Mutating an antibody Fv against a ribosomal subunit interface protein

The target is the ribosomal subunit interface protein from Candidatus Woesebacteria.

Target sequence: MKIDIKTKDLEITEYIQKLVQKKLVSKIDRVTKNLTDDEKKATLRLKKRSRWGFRVNLSMWLPGKHHIFSEEIHKDLQSALVNLREEVISQIKEYKEKHNK

Starting Fv, numbered sequentially along each chain: VH: EVQLQESGPSLVKPSQTLSLTCSVTGDSYIGGFWSWIRKFPGNKLEYMGYIALRGTTYYHPSLKSRISITRDTSKNQYYLQLNSVTTEDTATYYCASGGMDVWGAGTTVTVSS VL: DIVLTQSPATLSVTPGDSVSLSCRASQSIGDELHWYQQKSHESPRLLIKYATELESGIPSRFSGSGSGTDFTLSINSVETEDFGMYFCQQLYLHPLTFGGGTKLEIK

Predicted complex (target, then binder):
């Protein structure tokens, strides 16, 4: 997939890029293996909230102008990304059921 | 495209529960994250809360004791329940997609005796 | 709560004029601001995402600028269908909040 990572009060490091790839992107790619990278474009926004955690959201477009959006807040960035992944995958599965693909 | 349509009573008495339905139709699915927003007389907009596909909710702190947002995914319907209404709950109520890029037509609810 | 202050409250213009609408946040929100149009008897319509991103299907005469606390919606050469209410919304912190609106009306 093509993913654009945007941050606020957080630097994009090699660790964060690898974490996003491992916990989010690779899992989404497995459930969308019949789509090209150009057909699954997303923006991931990562925000560090004060000293108490992270707010993350994903905006993703699928063929036919289908828009997937989800938000997660957690004290731990990895947990926020895992929770975001689970919500996004659930939405992709519902999309597939409605379009039989 | 996807369409959202709010439905429910246009008149509710004080102290009663306001119940609204958002029906999602169309040939595209835009996500499982649905918001409720209301517009008061005088053009003031208030974000009321959301529900995610897996059932996680967020509620505006001022409404937290009175609001419930639920869903029936098999019907593509999303529900707003607001308990113990007063005349200050008179507004036009909208449902909207998670990205706020698709809004329903809105339904006007008057709270009056 | 983050307060969004929109100015002016009303802006009277002739079709063909270029205009700018202001939204000021009570604290920095980065780029986490959307702009909406609402015409009479219609639902809100998303125009600009994240301060500067034009929504698909919105005419290119609309543009957004700013970051932090000061944001601007610009309409280059106003058309008759552009008259109505304009709202900004911050997405940085819950509760999400809206500005009080600017009414764009014919002079």
């Amino acid at each position: 997939m093509k993913i654009d990572i945007k941050t606020k009060d957080l630097e994009i490091t090699e660790y964060i890029q690898k974490l996003v790839q491992k916990k989010l992107v690779s899992k989404i790619d497995r459930v969308t293996k019949n789509l090209t990278d150009d057909e699954k474009k997303a923006t991931l926004r990562l925000k560090k909230r004060s000293r108490w955690g992270f707010r993350v959201n994903l905006s993703m477009w699928l063929p036919g102008k289908h828009h997937i959006f989800s938000e997660e807040i957690h004290k731990d960035l990895q947990s926020a990304l895992v929770n975001l992944r689970e919500e996004v995958i659930s939405q992709i599965k519902e999309y597939k059921e409605k379009h039989n693909k | 495209e996807v369409q959202l349509q709010e439905s429910g009573p246009s008149l509710v008495k004080p102290s009663q529960t306001l119940s609204l339905t958002c029906s999602v139709t169309g040939d595209s699915y835009i996500g499982g994250f649905w918001s409720w927003i209301r517009k008061f007389p005088g053009n003031k907009l208030e974000y009321m809360g959301y529900i995610a596909l897996r059932g996680t909710t967020y509620y505006h702190p001022s409404l937290k004791s009175r609001i419930s947002i639920t869903r029936d995914t098999s019907k593509n319907q999303y529900y707003l329940q607001l308990n113990s209404v007063t005349t200050e709950d008179t507004a036009t109520y909208y449902c909207a997609s998670g990205g706020m890029d698709v809004w329903g037509a809105g339904t006007t609810v008057t709270v009056s005796s | 709560d983050i307060v969004l202050t929109q100015s002016p409250a009303t802006l009277s213009v002739t079709p063909g004029d270029s205009v700018s609408l202001s939204c000021r946040a009570s604290q920095s929100i980065g780029d986490e601001l959307h702009w909406y149009q609402q015409k009479s008897h219609e639902s809100p319509r998303l125009l600009i995402k994240y301060a500067t991103e034009l929504e698909s299907g919105i005419p290119s005469r609309f543009s957004g600028s700013g970051s932090g606390t000061d944001f601007t919606l610009s309409i280059n050469s106003v058309e008759t269908e552009d008259f109505g209410m304009y709202f900004c919304q911050q997405l940085y912190l819950h509760p999400l909040t809206f500005g009080g609106g600017t009414k764009l009306e014919i002079k």

All structures and binding outcomes here are computational predictions, and none has been measured.

With heavy-chain I30T and G31L in place, the target is predicted to be engaged worse than by the starting design, which remains the incumbent. T30 rests against target H67, and L31 reaches target Y95. However, the backbone hydrogen bond between G31 and target H67 disappears, and the added packing may not repay that loss.

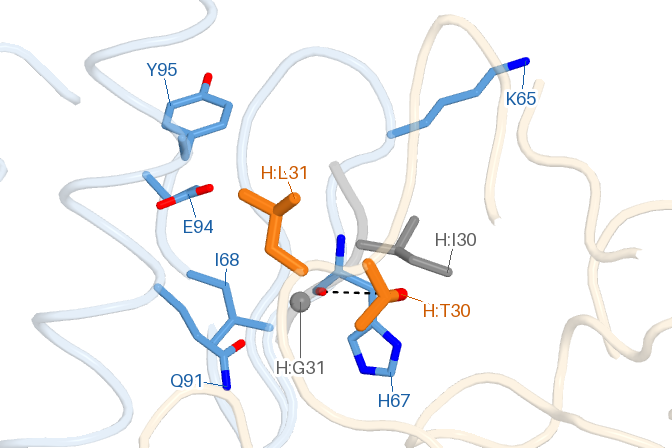
Heavy-chain I30T and G31L near target H67, I68 and Y95, with old side chains gray, new ones orange and target residues blue. These views use one predicted model apiece and draw its polar contacts as dashes; the text goes by what most predictions agree on, which may be fewer bonds.

For light-chain Y50F with L93R, the computed verdict is a greatly impaired binder. Y50 lies against target R45, while L93 only grazes target R55. The variant cannot be placed reliably, so its contacts are unknown, though an arginine beside R55 could be repelled.

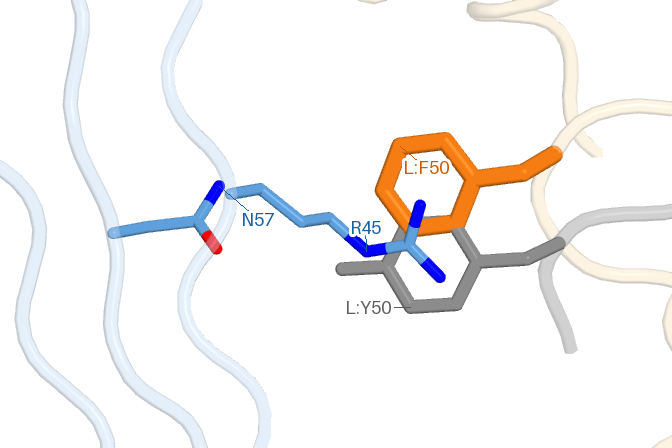
Light-chain Y50F near target R45 and N57.

Predicted binding is much weaker for the variant combining heavy-chain Y29I and L53E with light-chain I29Y. Heavy-chain Y29 had hydrogen-bonded to target E94, L53 had covered target S90 and Q91, and light-chain I29 had skimmed target K8. No dependable pose emerges. One possible cause is the glutamate's proximity to acidic target E87 and E94.

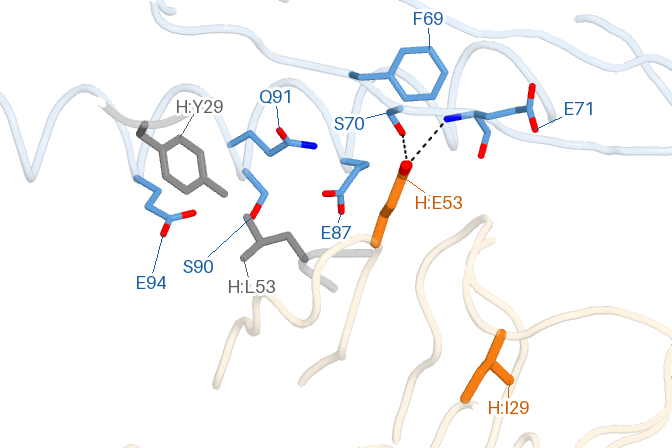
Heavy-chain L53E and Y29I with target E87, S90, Q91 and E94.

With heavy-chain L53F and G99A plus light-chain L91A, modelled engagement falls below the incumbent's. F53 adds packing against target E94, A99 meets target F69, and A91 keeps the backbone bond to target R55. These contacts look harmless, so the cost may lie elsewhere: heavy-chain Y50 and R54 lose hydrogen bonds to target E71 and N83, and light-chain D31 loses its salt bridge to target R45.

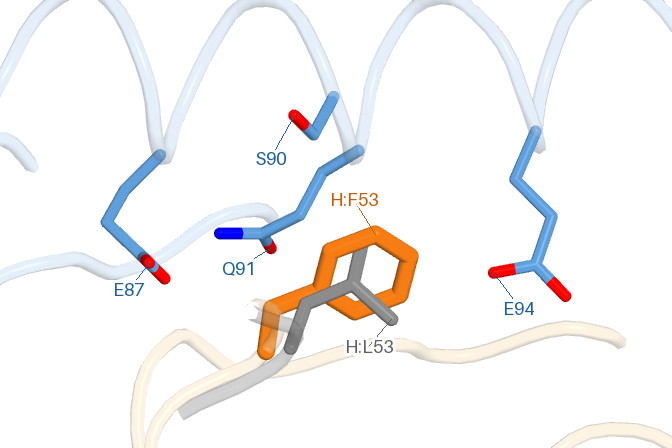
Heavy-chain L53F beside target E87, S90, Q91 and E94.

Heavy-chain R54G and D101N with light-chain L93P yield a binder predicted to be impaired. R54 had lain along the target helix and formed a salt bridge with its E87, and glycine can do neither. The other mutated positions make little contact before or after. The missing arginine is the likeliest cause, although the whole pose also moves.

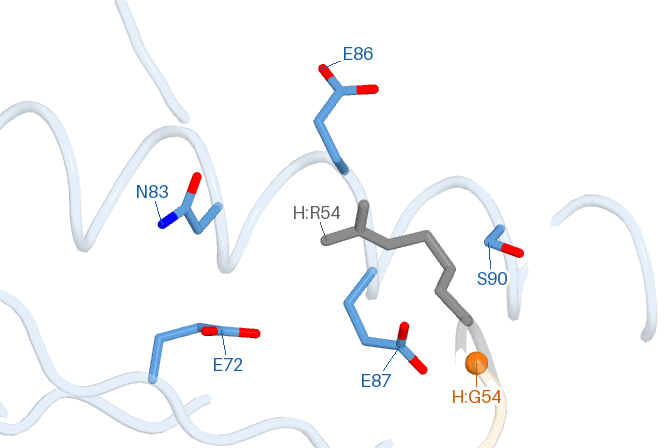
Heavy-chain R54G near target N83, E86, E87 and S90.

Binding is expected to drop sharply in the variant with heavy-chain S28A and light-chain L93Y. S28 only brushes target G64 and H66, as L93 does target R55. The variant finds no reliable pose, which these marginal contacts do not explain.

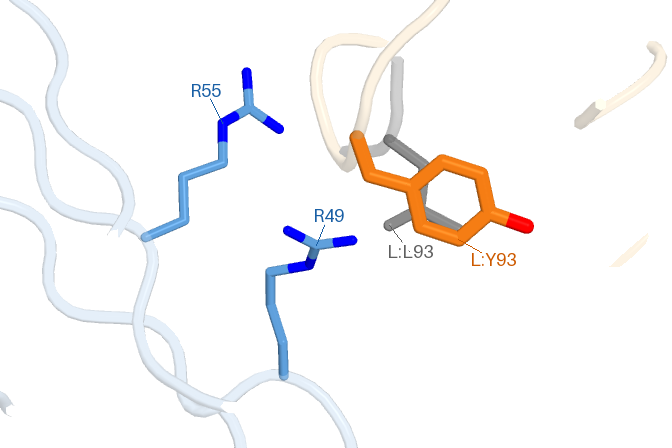
Light-chain L93Y, laid onto the incumbent's pose, near target R49 and R55.

With heavy-chain I30W, L53H and G99K in place, the target is predicted to be engaged better than by the incumbent. W30 and K99 pack against target H67 and F69 respectively, which their predecessors hardly reached. H53 keeps leucine's contacts, and its polar ring adds hydrogen bonds to target S90 and E94. Larger side chains may fill the interface better, but no single mutation can take the credit. The pose shifts, leaving light-chain Y92 against target R49 and S50 and drawing heavy-chain Y29 away from the helix. This variant becomes the incumbent.

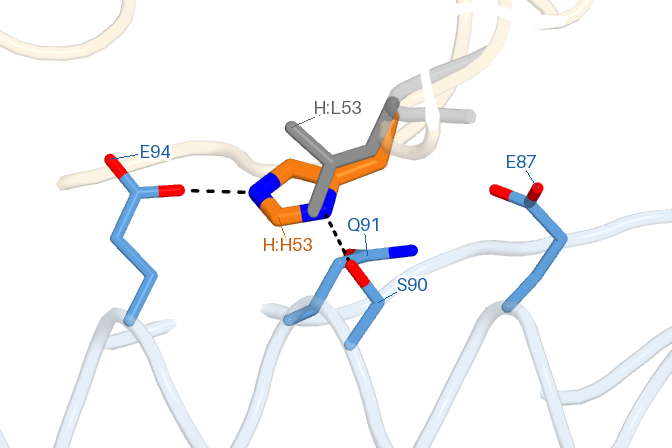
Heavy-chain L53H beside target E87, S90, Q91 and E94.

For light-chain E32S with Y92F, the predicted verdict is a severely impaired binder. Serine cannot replace the salt bridges from E32 to target K47, R49 and R55, and phenylalanine lacks the hydroxyl that Y92 offers to the backbone of target S50. Either loss could matter, but there is no trustworthy pose to inspect.

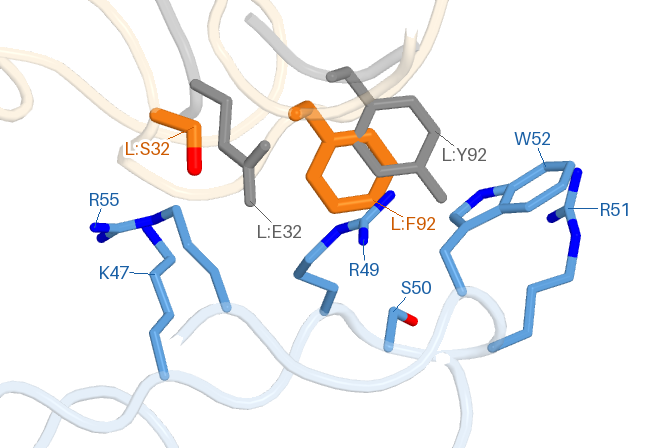
Light-chain E32S and Y92F among target K47, R49, S50 and R55.

Computed binding is far weaker for the heavy-chain Y29K and R54K variant. K29 packs against target H67, which Y29 only grazed. K54 moves the salt bridge from target E87 to E86 and covers less of the helix, suggesting that charge alone may not replace arginine. Light-chain Y92 also loses its hold on target S50.

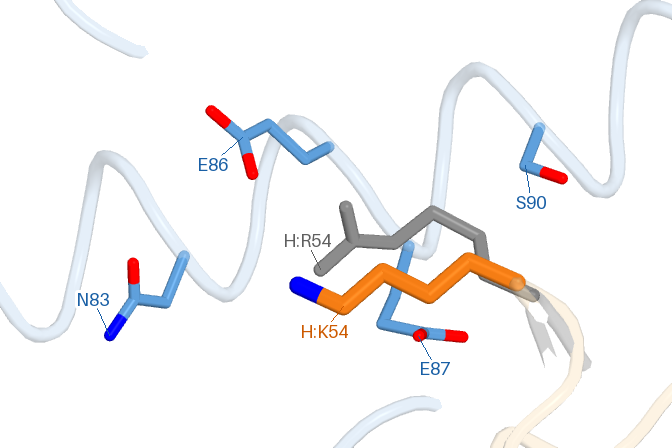
Heavy-chain R54K near target E86, E87 and S90.

With light-chain L91D and Y92R, modelled engagement is worse than the incumbent's. D91 gains a salt bridge to target R55 but sits near acidic target E71. R92 retains tyrosine's hydrogen bonds but brings positive charge beside target R49. Repulsion at either site may outweigh the gain.

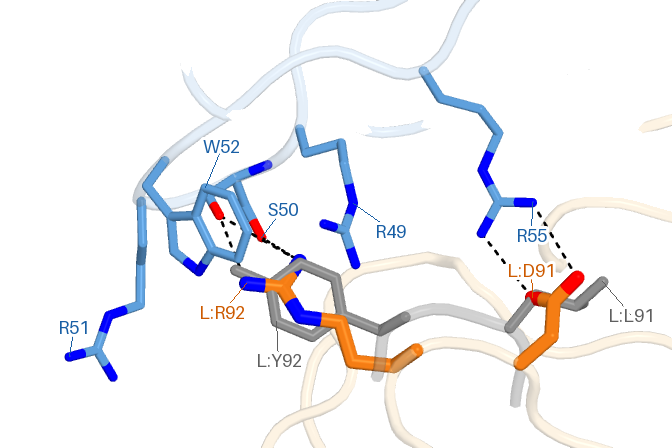
Light-chain L91D and Y92R near target R49, S50 and R55.

Heavy-chain S28D with light-chain S28L and Y92E gives a binder computed to be impaired. D28 loses serine's packing against target K65, while L28 stays peripheral. E92 forms a salt bridge with target R49 but gives up tyrosine's contacts with target S50, so a complementary charge may be a poor trade for that fit.

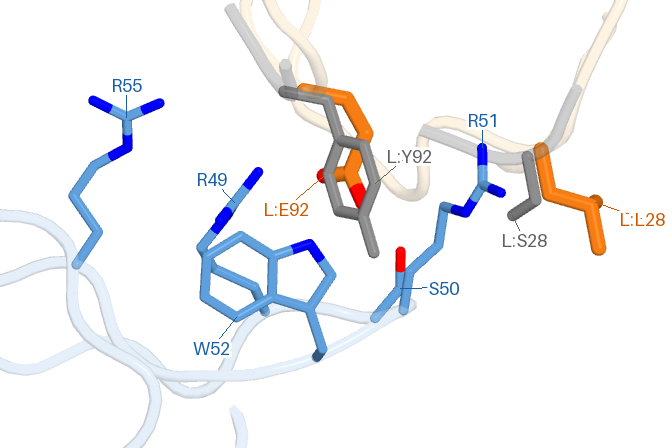
Light-chain Y92E and S28L near target R49, S50 and R51.

Predicted binding declines in the light-chain Q27Y and L91E variant. Y27 replaces a hydrogen bond to target R51 with packing. E91, like the earlier aspartate, pairs with target R55 while approaching target E71. The repeated pattern suggests that this mixed-charge patch is a poor home for an acid.

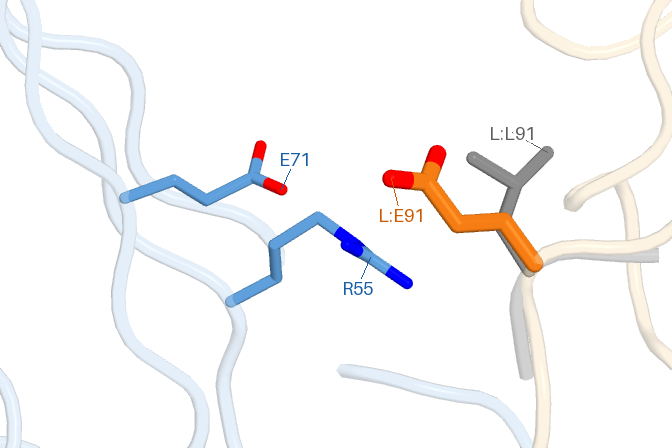
Light-chain L91E with target R55 and E71.

With heavy-chain R54E and light-chain L91F, the target is expected to be engaged far worse than by the incumbent. The charge reversal puts an acid where R54 had paired with target E87, making repulsion plausible. Position 91 had bonded to target R55 through its backbone, and without a credible pose the effect of phenylalanine is unclear.

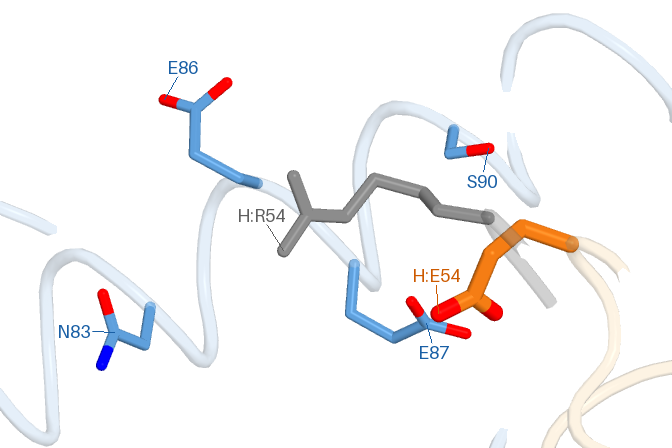
Heavy-chain R54E near target E86, E87 and S90.

For heavy-chain A52Y with R54G, the modelled verdict is a greatly impaired binder. A52 had scarcely reached target E87, whereas R54 supplied both packing and a salt bridge there. The variant cannot be positioned with confidence. Losing arginine is again suspect, and the tyrosine cannot be judged separately.

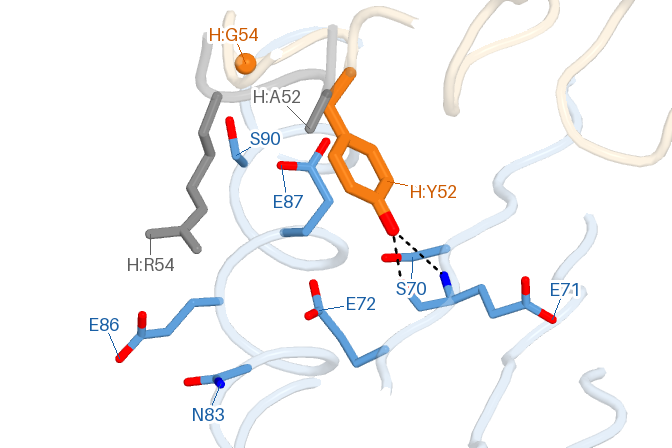
Heavy-chain A52Y and R54G near target E71, E72, E86 and E87.

Binding is predicted to improve in the variant with heavy-chain H53F and light-chain L91A. F53 gives up histidine's side-chain hydrogen bonds yet still lies across target S90, Q91 and E94, suggesting that ring packing is enough here. A91 preserves the backbone bond to target R55 with less bulk. Both residues appeared earlier in a losing variant alongside heavy-chain G99A, so their value seems to depend on their surroundings. Both pass into the new incumbent.

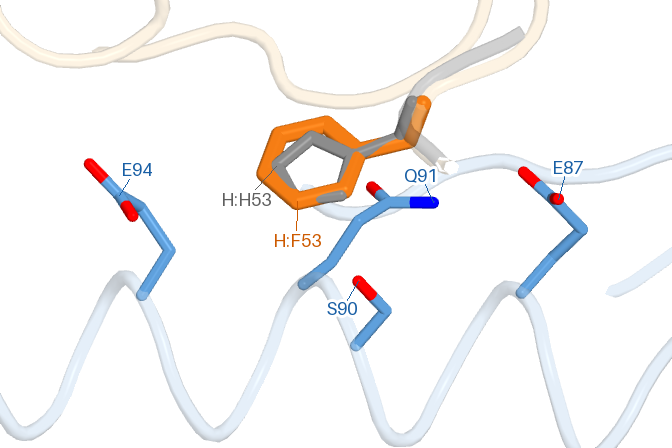
Heavy-chain H53F beside target E87, S90, Q91 and E94.

With heavy-chain G31A and A52Y in place, computed engagement is better than the incumbent's. A31 keeps the backbone bond to target H67 that was lost with leucine, adds another to target F69, and touches target Q91. Y52 spans a gap that alanine could not, packing against target E72 and E87 and hydrogen-bonding to the backbone of target E71. This time the tyrosine has heavy-chain R54 beside it. Either mutation may drive the gain, and both are carried forward.

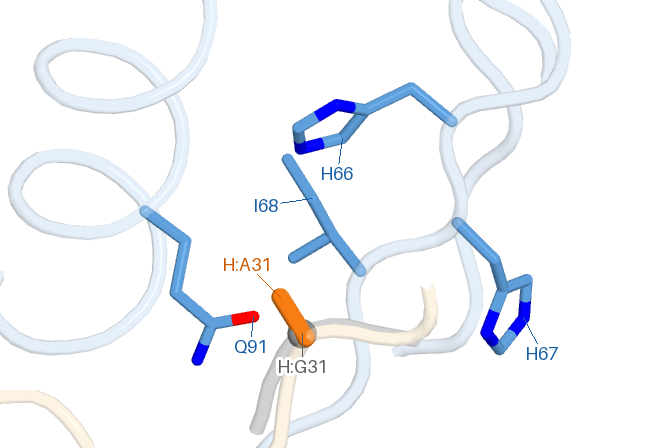
Heavy-chain G31A near target H66, H67, I68 and Q91.

Heavy-chain S28L and Y52K with light-chain E32Y produce a binder predicted to be severely impaired. L28 extends serine's packing to target H66, and K52 keeps the bond to target E71 while forming a salt bridge with target E72. Y32, however, merely rests against target K47 and R55. The loss of glutamate's salt bridges to that basic cluster is the most plausible cost.

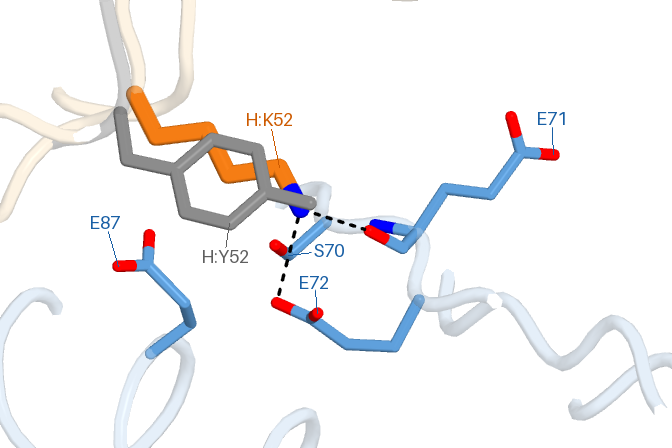
Heavy-chain Y52K near target S70, E71, E72 and E87.

The best design overall carries heavy-chain I30W, G31A, A52Y, L53F and G99K with light-chain L91A. It is predicted to bind far better than the starting Fv, and its interface is modelled with confidence.

Final sequence: VH: EVQLQESGPSLVKPSQTLSLTCSVTGDSYWAGFWSWIRKFPGNKLEYMGYIYFRGTTYYHPSLKSRISITRDTSKNQYYLQLNSVTTEDTATYYCASGKMDVWGAGTTVTVSS VL: DIVLTQSPATLSVTPGDSVSLSCRASQSIGDELHWYQQKSHESPRLLIKYATELESGIPSRFSGSGSGTDFTLSINSVETEDFGMYFCQQAYLHPLTFGGGTKLEIK

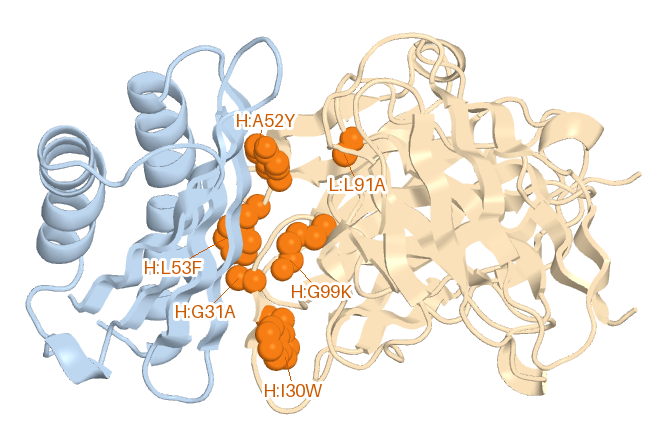
The final complex, with the target pale blue, the binder pale orange and side chains that differ from the start as orange spheres.

Along the target strand from H67 to E72, the predictions favor backbone pairing supported by packing. Heavy-chain Y29 and a small residue at 31, preferably alanine, supply the backbone bonds, while heavy-chain W30, F33 and K99 cover target H67 and F69. Toward the helix, they favor aromatic rings at heavy-chain 52 and 53 and arginine at 54, facing target E87. Every variant replacing that arginine fares worse, although each carries other mutations too.

On the light chain, the predictions favor glutamate at 32 against target K47, R49 and R55, tyrosine at 92 against the target loop from R49 to R51, and a small neutral residue at 91. They argue against acids at light-chain 91, either charge at light-chain 92, and bulk at heavy-chain 31. Because these preferences come from combined mutations, they are best applied together, and a new salt bridge deserves caution whenever it costs existing contacts or brings like charges close.